User: What chemical problem does this site pose? The target is a DUF721 domain-containing protein from unclassified Acidobacteriota, possibly just one domain of it, and the binder is a nanobody.

Target sequence: MVPIQHFAGSVLAELVRRQPASKERTSFAWSLAVGPALARVTTVELDQGVLAVRAKDRRWIPEIERARDVVLQKMQQLLGRDEVKKIKTRH

Starting nanobody: EVQLVESGGGLVQPGGSLTLSCAASGFSISDYDMAWYRQAPGKKRELVAYITATGPTLYMKSVKGRFTISRDNAKNSVYLQMNSLRAEDTAVYYCAAIYLIRNIEYWGQGTLVTVSS

Computed backbone of the complex, before any changes:
């Protein structure tokens, strides 16, 4: 494990959480959580705690599923633990 | 080997403008989120502006509408256009490259902006 300098990530998460809840905030947090490669090929919607992830091509689904637990933790860090409960994937 | 070098800081009057630049070397910024943080004397370092690798931006409330972050991946550089500067914008401004899911942060050494009559 590479030691983290938590300062940048913590301050960023606080600022994101201060933004009004919106599709734009959700999409922004998603791009942070998954990194640019997956962000470019996916879109997300958040509804009642379920983050629905749509991949442009079904071949990205296994990669998203492999990272699901880590990504969920990052999304909860960014948006709030009660705001995201689970991730569902589709193509 | 990895470096972020800020430039463009200086003394400016209230209401004035400055453009900060940050040149990266030793890595490509194209896969990184980029940000400007600042630290005023006696205060904690705070996030000013954030731009993701895919383009979306986020600003702190007090600078929104006055500051614009931009990136030029071809020049491996990021910029902060600061308009309508106020005394409370006086700080050392730091460029950062961030890959959040991998817990990677690179920092520049900072450039001083002083807003004073």
């Amino acid at each position: 494990m590479v030691p983290i300098q938590h300062f940048a990530g913590s301050v960023l998460a606080e600022l994101v959480r201060r933004q009004p809840a919106s599709k734009e905030r959700t999409s922004f947090a998603w791009s942070l959580a998954v990194g640019p490669a997956l962000a470019r090929v996916t879109t997300v919607e958040l509804d009642q705690g379920v983050l629905a992830v749509r991949a442009k091509d079904r071949r990205w689904i296994p990669e998203i599923e492999r990272a699901r637990d880590v990504v969920l933790q990052k999304m909860q860090q960014l948006l709030g633990r009660d705001e995201v409960k689970k991730i569902k994937t589709r193509h | 080997e990895v470096q972020l070098v800020e430039s463009g800081g200086g003394l400016v009057q209230p209401g004035g403008s400055l453009t900060l630049s940050c040149a990266a070397s030793g890595f490509s910024i194209s896969d990184y989120d980029m940000a400007w943080y600042r630290q005023a004397p006696g205060k904690k370092r705070e996030l000013v502006a954030y731009i993701t690798a895919t383009g979306p931006t986020l600003y702190m409330k007090s600078v929104k509408g006055r500051f614009t972050i931009s990136r030029d991946n071809a020049k491996n550089s990021v910029y902060l256009q600061m308009n309508s500067l106020r005394a409370e914008d006086t700080a050392v401004y730091y460029c950062a490259a961030i890959y959040l899911i991998r817990n990677i942060e690179y920092w520049g050494q900072g450039t001083l902006v002083t807003v004073s009559s």

Reply: The site is mostly helical and mixes oily side chains with polar and charged ones. A binder has to cover nonpolar surface without leaving polar groups cut off from both water and a partner. The structures and the direction of every binding change come from computation, with no measurement to confirm them. Residues are numbered sequentially along each chain, not by an antibody scheme, and all swaps are in the nanobody. Each variant is compared with the template, meaning the best design so far.

User: What happens with D31T and Y99H together?

Reply: The pair comes out behind in the prediction. In the template, D31 in CDR1 grazes the target's P36, while Y99 in CDR3 has no lasting contact. The variant cannot be placed reliably on the target, so neither swap can be singled out.

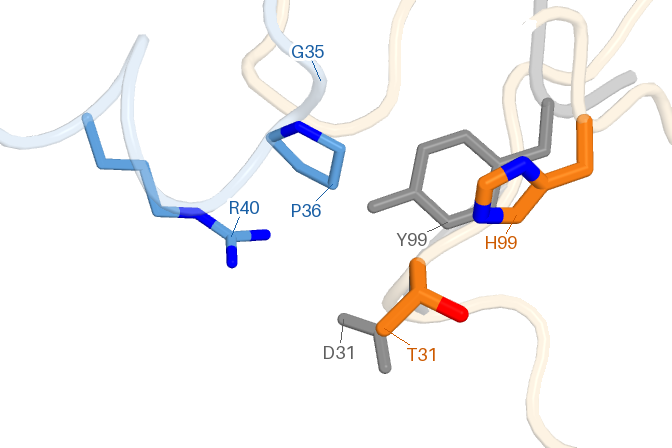
D31T and Y99H near target G35, P36 and R40, with old side chains in gray, new ones in orange and target residues in blue. Each close-up shows one of several predicted models, with close polar atoms joined by dashes; some don't hold up in repeat predictions, and the text doesn't count them.

User: How does T57M fare?

Reply: It comes out about level in the prediction, and the template stays. Threonine and methionine at this CDR2 position both just brush the target's F28, so the longer side chain appears to find nothing more to cover.

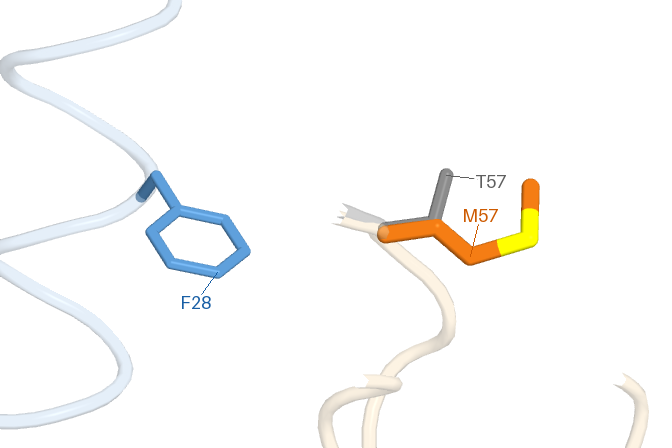
T57M beside the target's F28.

User: And L100V?

Reply: The prediction puts it behind. L100 in CDR3 rests against the target's L32 and L78, whereas the valine variant has no dependable placement. Valine is also nonpolar, but it is shorter and branches closer to the backbone, so it may fail to reach those leucines.

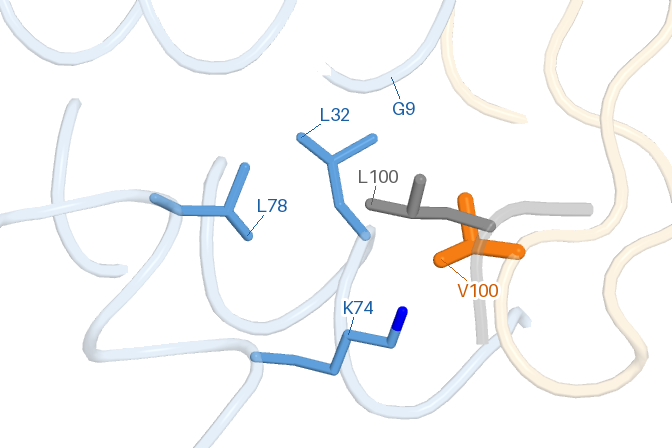
L100V laid onto the template's pose, with target G9, L32, K74 and L78.

User: What about T54V?

Reply: This variant comes out far ahead in the prediction and becomes the template. T54 in CDR2 lies against the target's P36 and R40, while V54 lies against A39 and R40. Valine keeps threonine's shape but has a methyl in place of the hydroxyl, which plausibly suits alanine and the hydrocarbon stretch of arginine.

The effects spread. The binder's D31 gains a salt bridge to target R40, and its T52 and P56 settle against target S31 and S27, respectively. In the framework, Y37 loses a hydrogen bond to the target's A8 backbone and its contact with V11, and L47 leaves target L12. The gains in the loops seem to outweigh those losses.

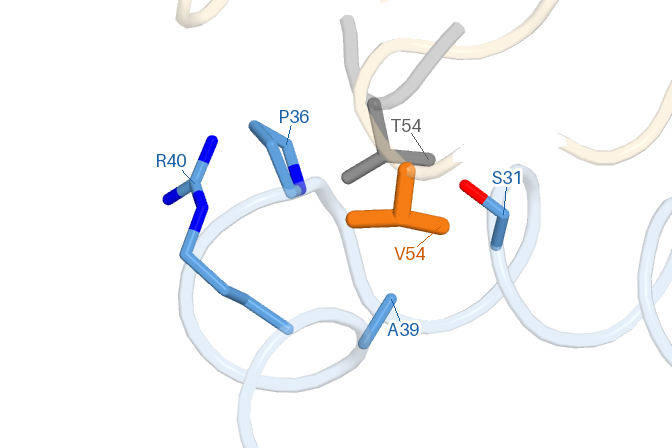
T54V among target S31, P36, A39 and R40.

User: What does S30Q do?

Reply: It falls behind in the prediction. S30 in CDR1 has a backbone hydrogen bond to the target's R40, and glutamine keeps it, so the contacts do not explain the drop.

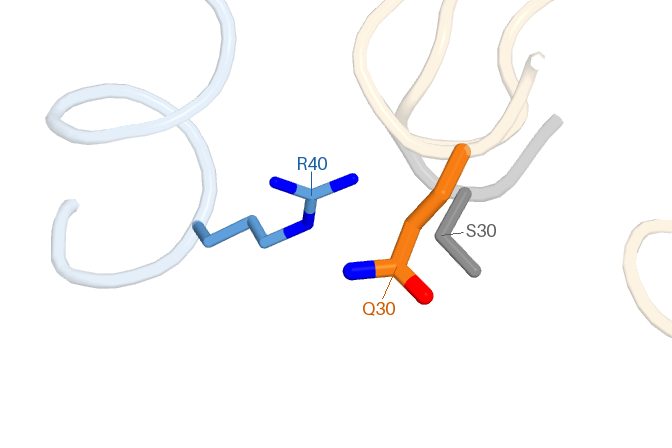
S30Q next to the target's R40.

User: How about L58I?

Reply: Isoleucine comes out behind leucine in the prediction. At this CDR2 position both touch the target's L15, V16, Q19 and F28, though the binder's I101 loses contact with target G35. Moving the branch point may alter the fit enough to be felt in CDR3.

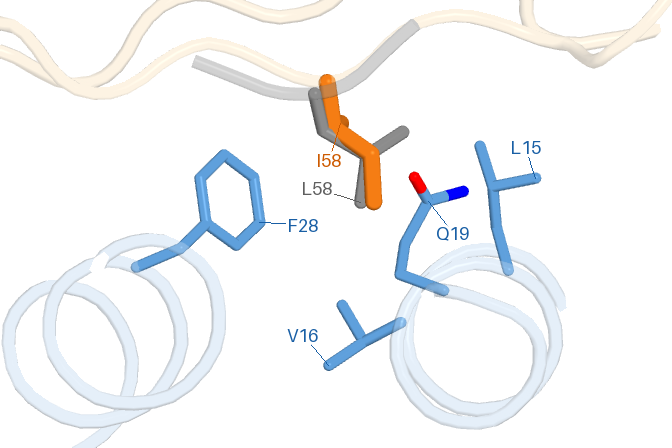
L58I with target L15, V16, Q19 and F28.

User: What comes of pairing I98F with Y99D?

Reply: Together they come out ahead in the prediction, and both join V54 in the template. In CDR3, I98 has no persistent contact by now, and F98 just reaches the target's I4. Y99 skims target P36, while D99 has no regular partner. Elsewhere the binder's A53 gains contact with target P36, and its L100 leaves target L32. Such light direct contacts suggest an effect on loop shape, but neither swap can be credited alone.

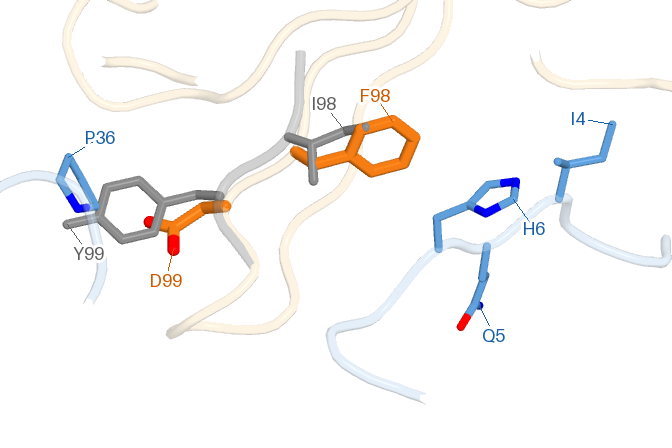
I98F and Y99D with target I4, Q5, H6 and P36.

User: And S30E?

Reply: The prediction is essentially unchanged, so serine stays. The backbone hydrogen bond to the target's R40 persists, but the added negative charge forms no new salt bridge. An acid near an arginine does not necessarily pair with it.

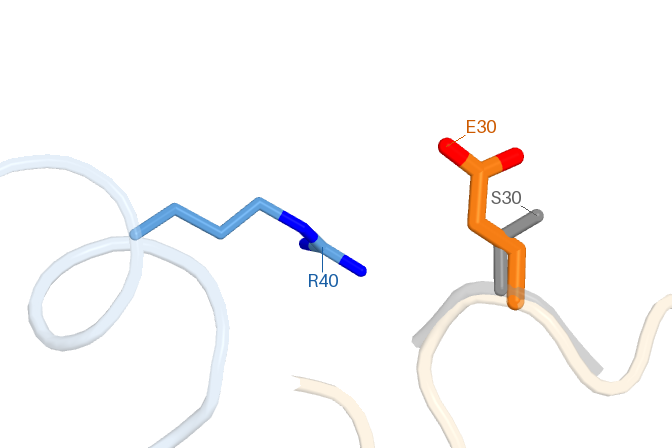
S30E next to the target's R40.

User: What about L58S with L100F?

Reply: That variant lands far behind in the prediction. In the template, L58 covers the target's L15, V16, Q19 and F28, and L100 now leans on target F7. After the swaps, no trustworthy arrangement of the complex emerges. Serine may leave a largely oily patch uncovered, and phenylalanine may be too bulky, but the two effects cannot be separated.

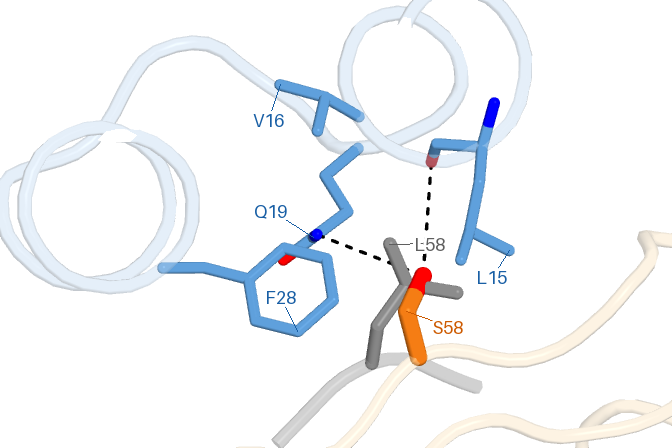
L58S with target L15, V16, Q19 and F28.

User: How do L58A and I101E do together?

Reply: They come out behind in the prediction. A58 still touches the target's L15 and F28 but gives up V16 and Q19. In CDR3, I101 sits against target G35, whereas E101 only skims V34, G35 and P36. Lost nonpolar coverage and a charge beside uncharged surface are both plausible costs.

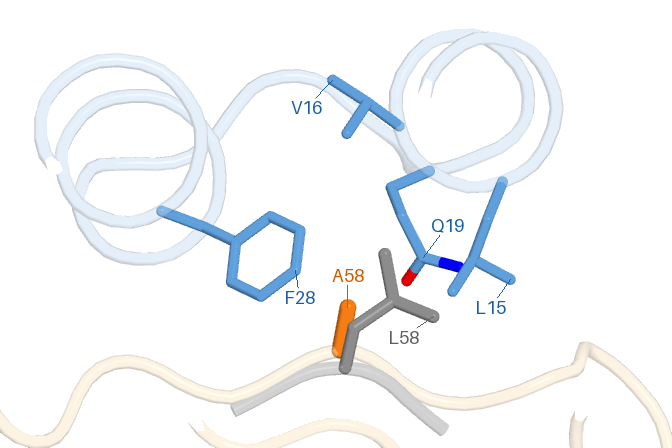
L58A with target L15, V16, Q19 and F28.

User: What does I101N do alone?

Reply: It ends up behind the template in the prediction. Isoleucine's contact with the target's G35 disappears, and asparagine finds no stable replacement. The nanobody shifts, bringing its L100 onto target P36 and its R102 onto target L32. Those contacts apparently do not compensate, which suggests that a nonpolar residue at 101 helps seat the loop.

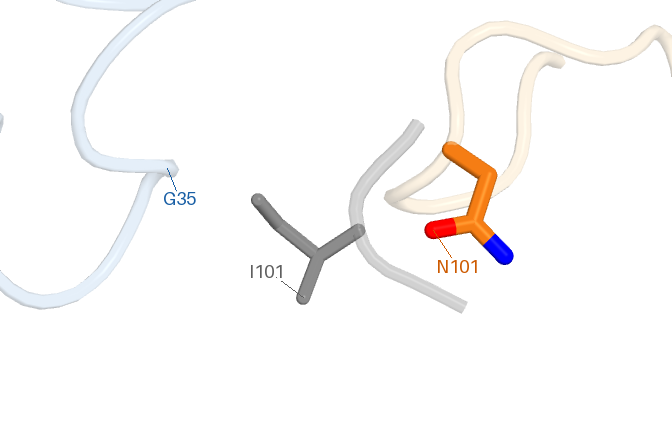
I101N near the target's G35.

User: And D33E combined with L100A?

Reply: The prediction places this pair far behind. D33 in CDR1 grazes the target's L32, and E33 presses more fully against it, while the binder's Y50 loses its contact with that leucine. A100 touches target F7, as L100 does. Glutamate may displace an aromatic ring from oily surface, and alanine offers less bulk to bury, so either swap could contribute.

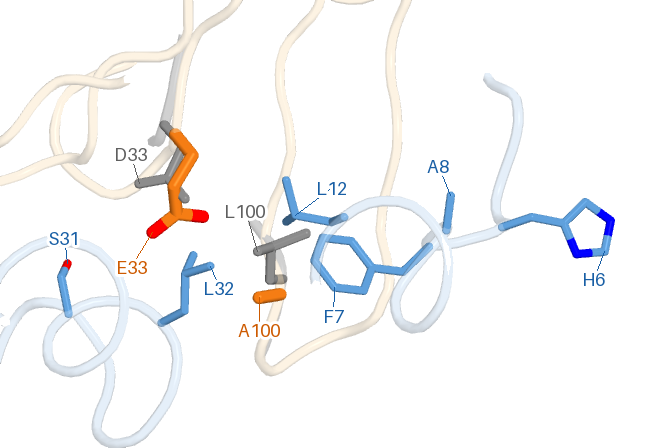
L100A and D33E with target H6, F7, A8, L12, S31 and L32.

User: What happens with D31G?

Reply: It comes out far behind in the prediction. D31 forms the salt bridge with the target's R40, and with glycine the nanobody has no well-defined position on the target. Losing the charge pair is the likely cause, although glycine may also loosen CDR1.

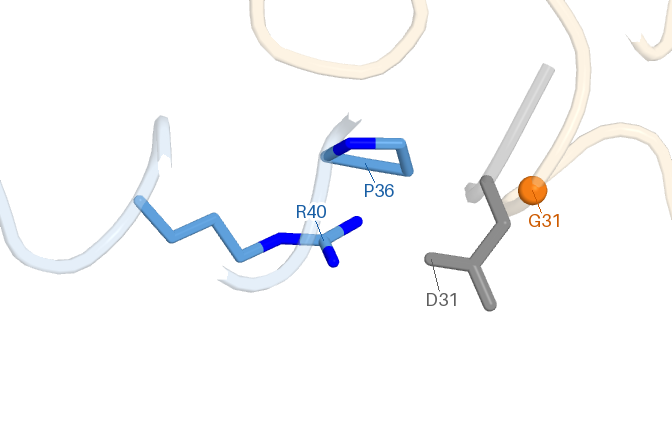
D31G with target P36 and R40.

User: How does P56T compare?

Reply: Threonine comes out behind in the prediction. Like proline at this CDR2 position, it touches the target's S27 and F28, and it adds a hydrogen bond to target S31. The binder's L100 also gains target V2 and H6. However, its T57 loses backbone and side-chain hydrogen bonding to target E24, and its I101 leaves target G35. A new hydrogen bond may bring little when its partners must first shed water.

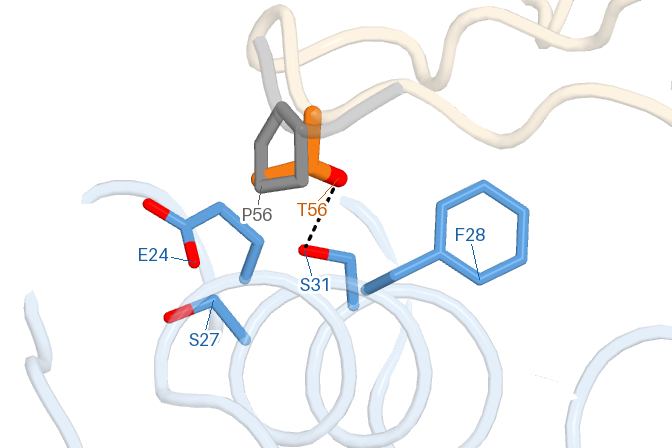
P56T with target E24, S27, F28 and S31.

User: And P56L?

Reply: Leucine moves ahead in the prediction and is carried into the template. It keeps proline's contacts with the target's S27 and F28, while the binder's L47, L100 and I101 gain target L12, L32 and V34, respectively. The hydrogen bonding from T57 to target E24 is lost here too, so that loss alone cannot explain the threonine result. A larger nonpolar side chain probably suits the phenylalanine ring and lets the other oily contacts settle.

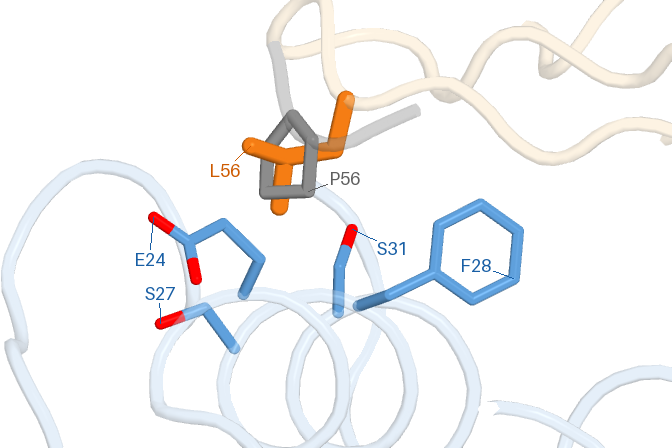
P56L with target E24, S27, F28 and S31.

User: What does S30P do?

Reply: It drops behind in the prediction. The backbone hydrogen bond to the target's R40 survives, so the contacts offer no explanation. Proline's ring might restrict CDR1 unfavorably.

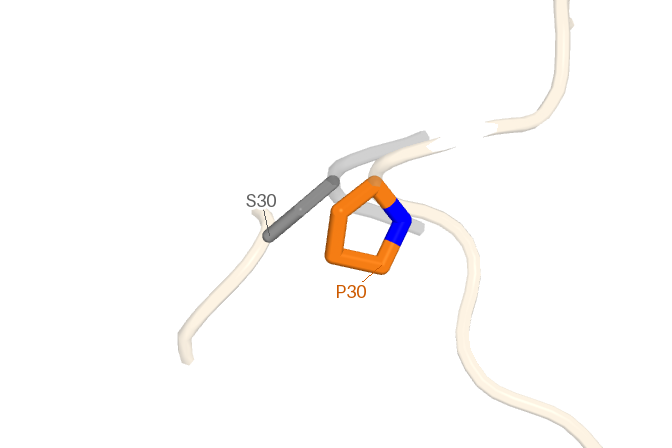
S30P, with no target residue near enough to be drawn.

User: What about T52R together with T57V?

Reply: In the prediction, the two come out far behind. T52 in CDR2 nestles against the target's F28 and S31, and T57 lightly touches F28. The variant yields no credible binding geometry. A long, charged arginine may not fit where threonine sits, though a contribution from V57 cannot be excluded.

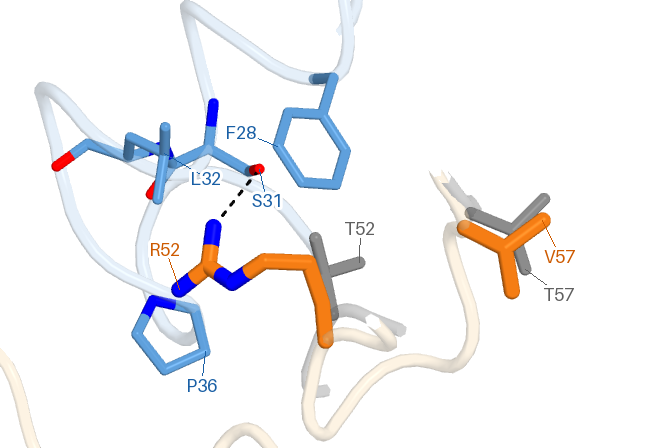
T52R and T57V with target F28, S31, L32 and P36.

User: Which design is best overall?

Reply: The one carrying T54V, P56L, I98F and Y99D. It comes out far ahead of the start in the prediction, and its interface is modelled with confidence.

Final nanobody: EVQLVESGGGLVQPGGSLTLSCAASGFSISDYDMAWYRQAPGKKRELVAYITAVGLTLYMKSVKGRFTISRDNAKNSVYLQMNSLRAEDTAVYYCAAFDLIRNIEYWGQGTLVTVSS

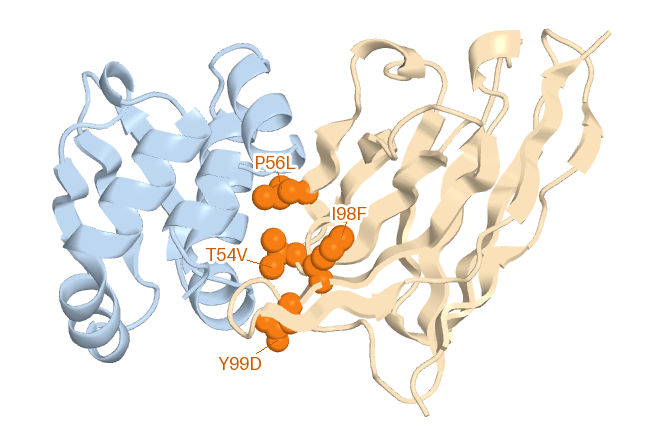
The whole final complex, with the target in pale blue, the binder in pale orange and side chains that differ from the start as orange spheres.

User: So what does this target want from a binder?

Reply: The predictions favor a largely nonpolar face built around CDR2. On the binder, that means valine at 54 against target A39 and R40, leucine at 56 against target S27 and F28, and leucine at 58 across target L15, V16, Q19 and F28. A compact T52 fits beside target F28 and S31. The binder's L47, Y50 and A53 extend this face, although no variant tests them.

In CDR1, the predictions favor aspartate at 31, paired with target R40, and serine or glutamate at 30. In CDR3, they favor leucine at 100 by target L32 and isoleucine at 101 by target V34 and G35, with F98 and D99 supported only as a pair.

They argue against removing the acid at 31, putting glutamine or proline at 30, or placing the polar residues tried at 54, 56 and 101. Long charged residues at 33 and 52 also look risky, though that evidence comes from paired swaps. Shape matters along with oiliness, since even isoleucine at 58 or valine at 100 is predicted to serve less well than leucine.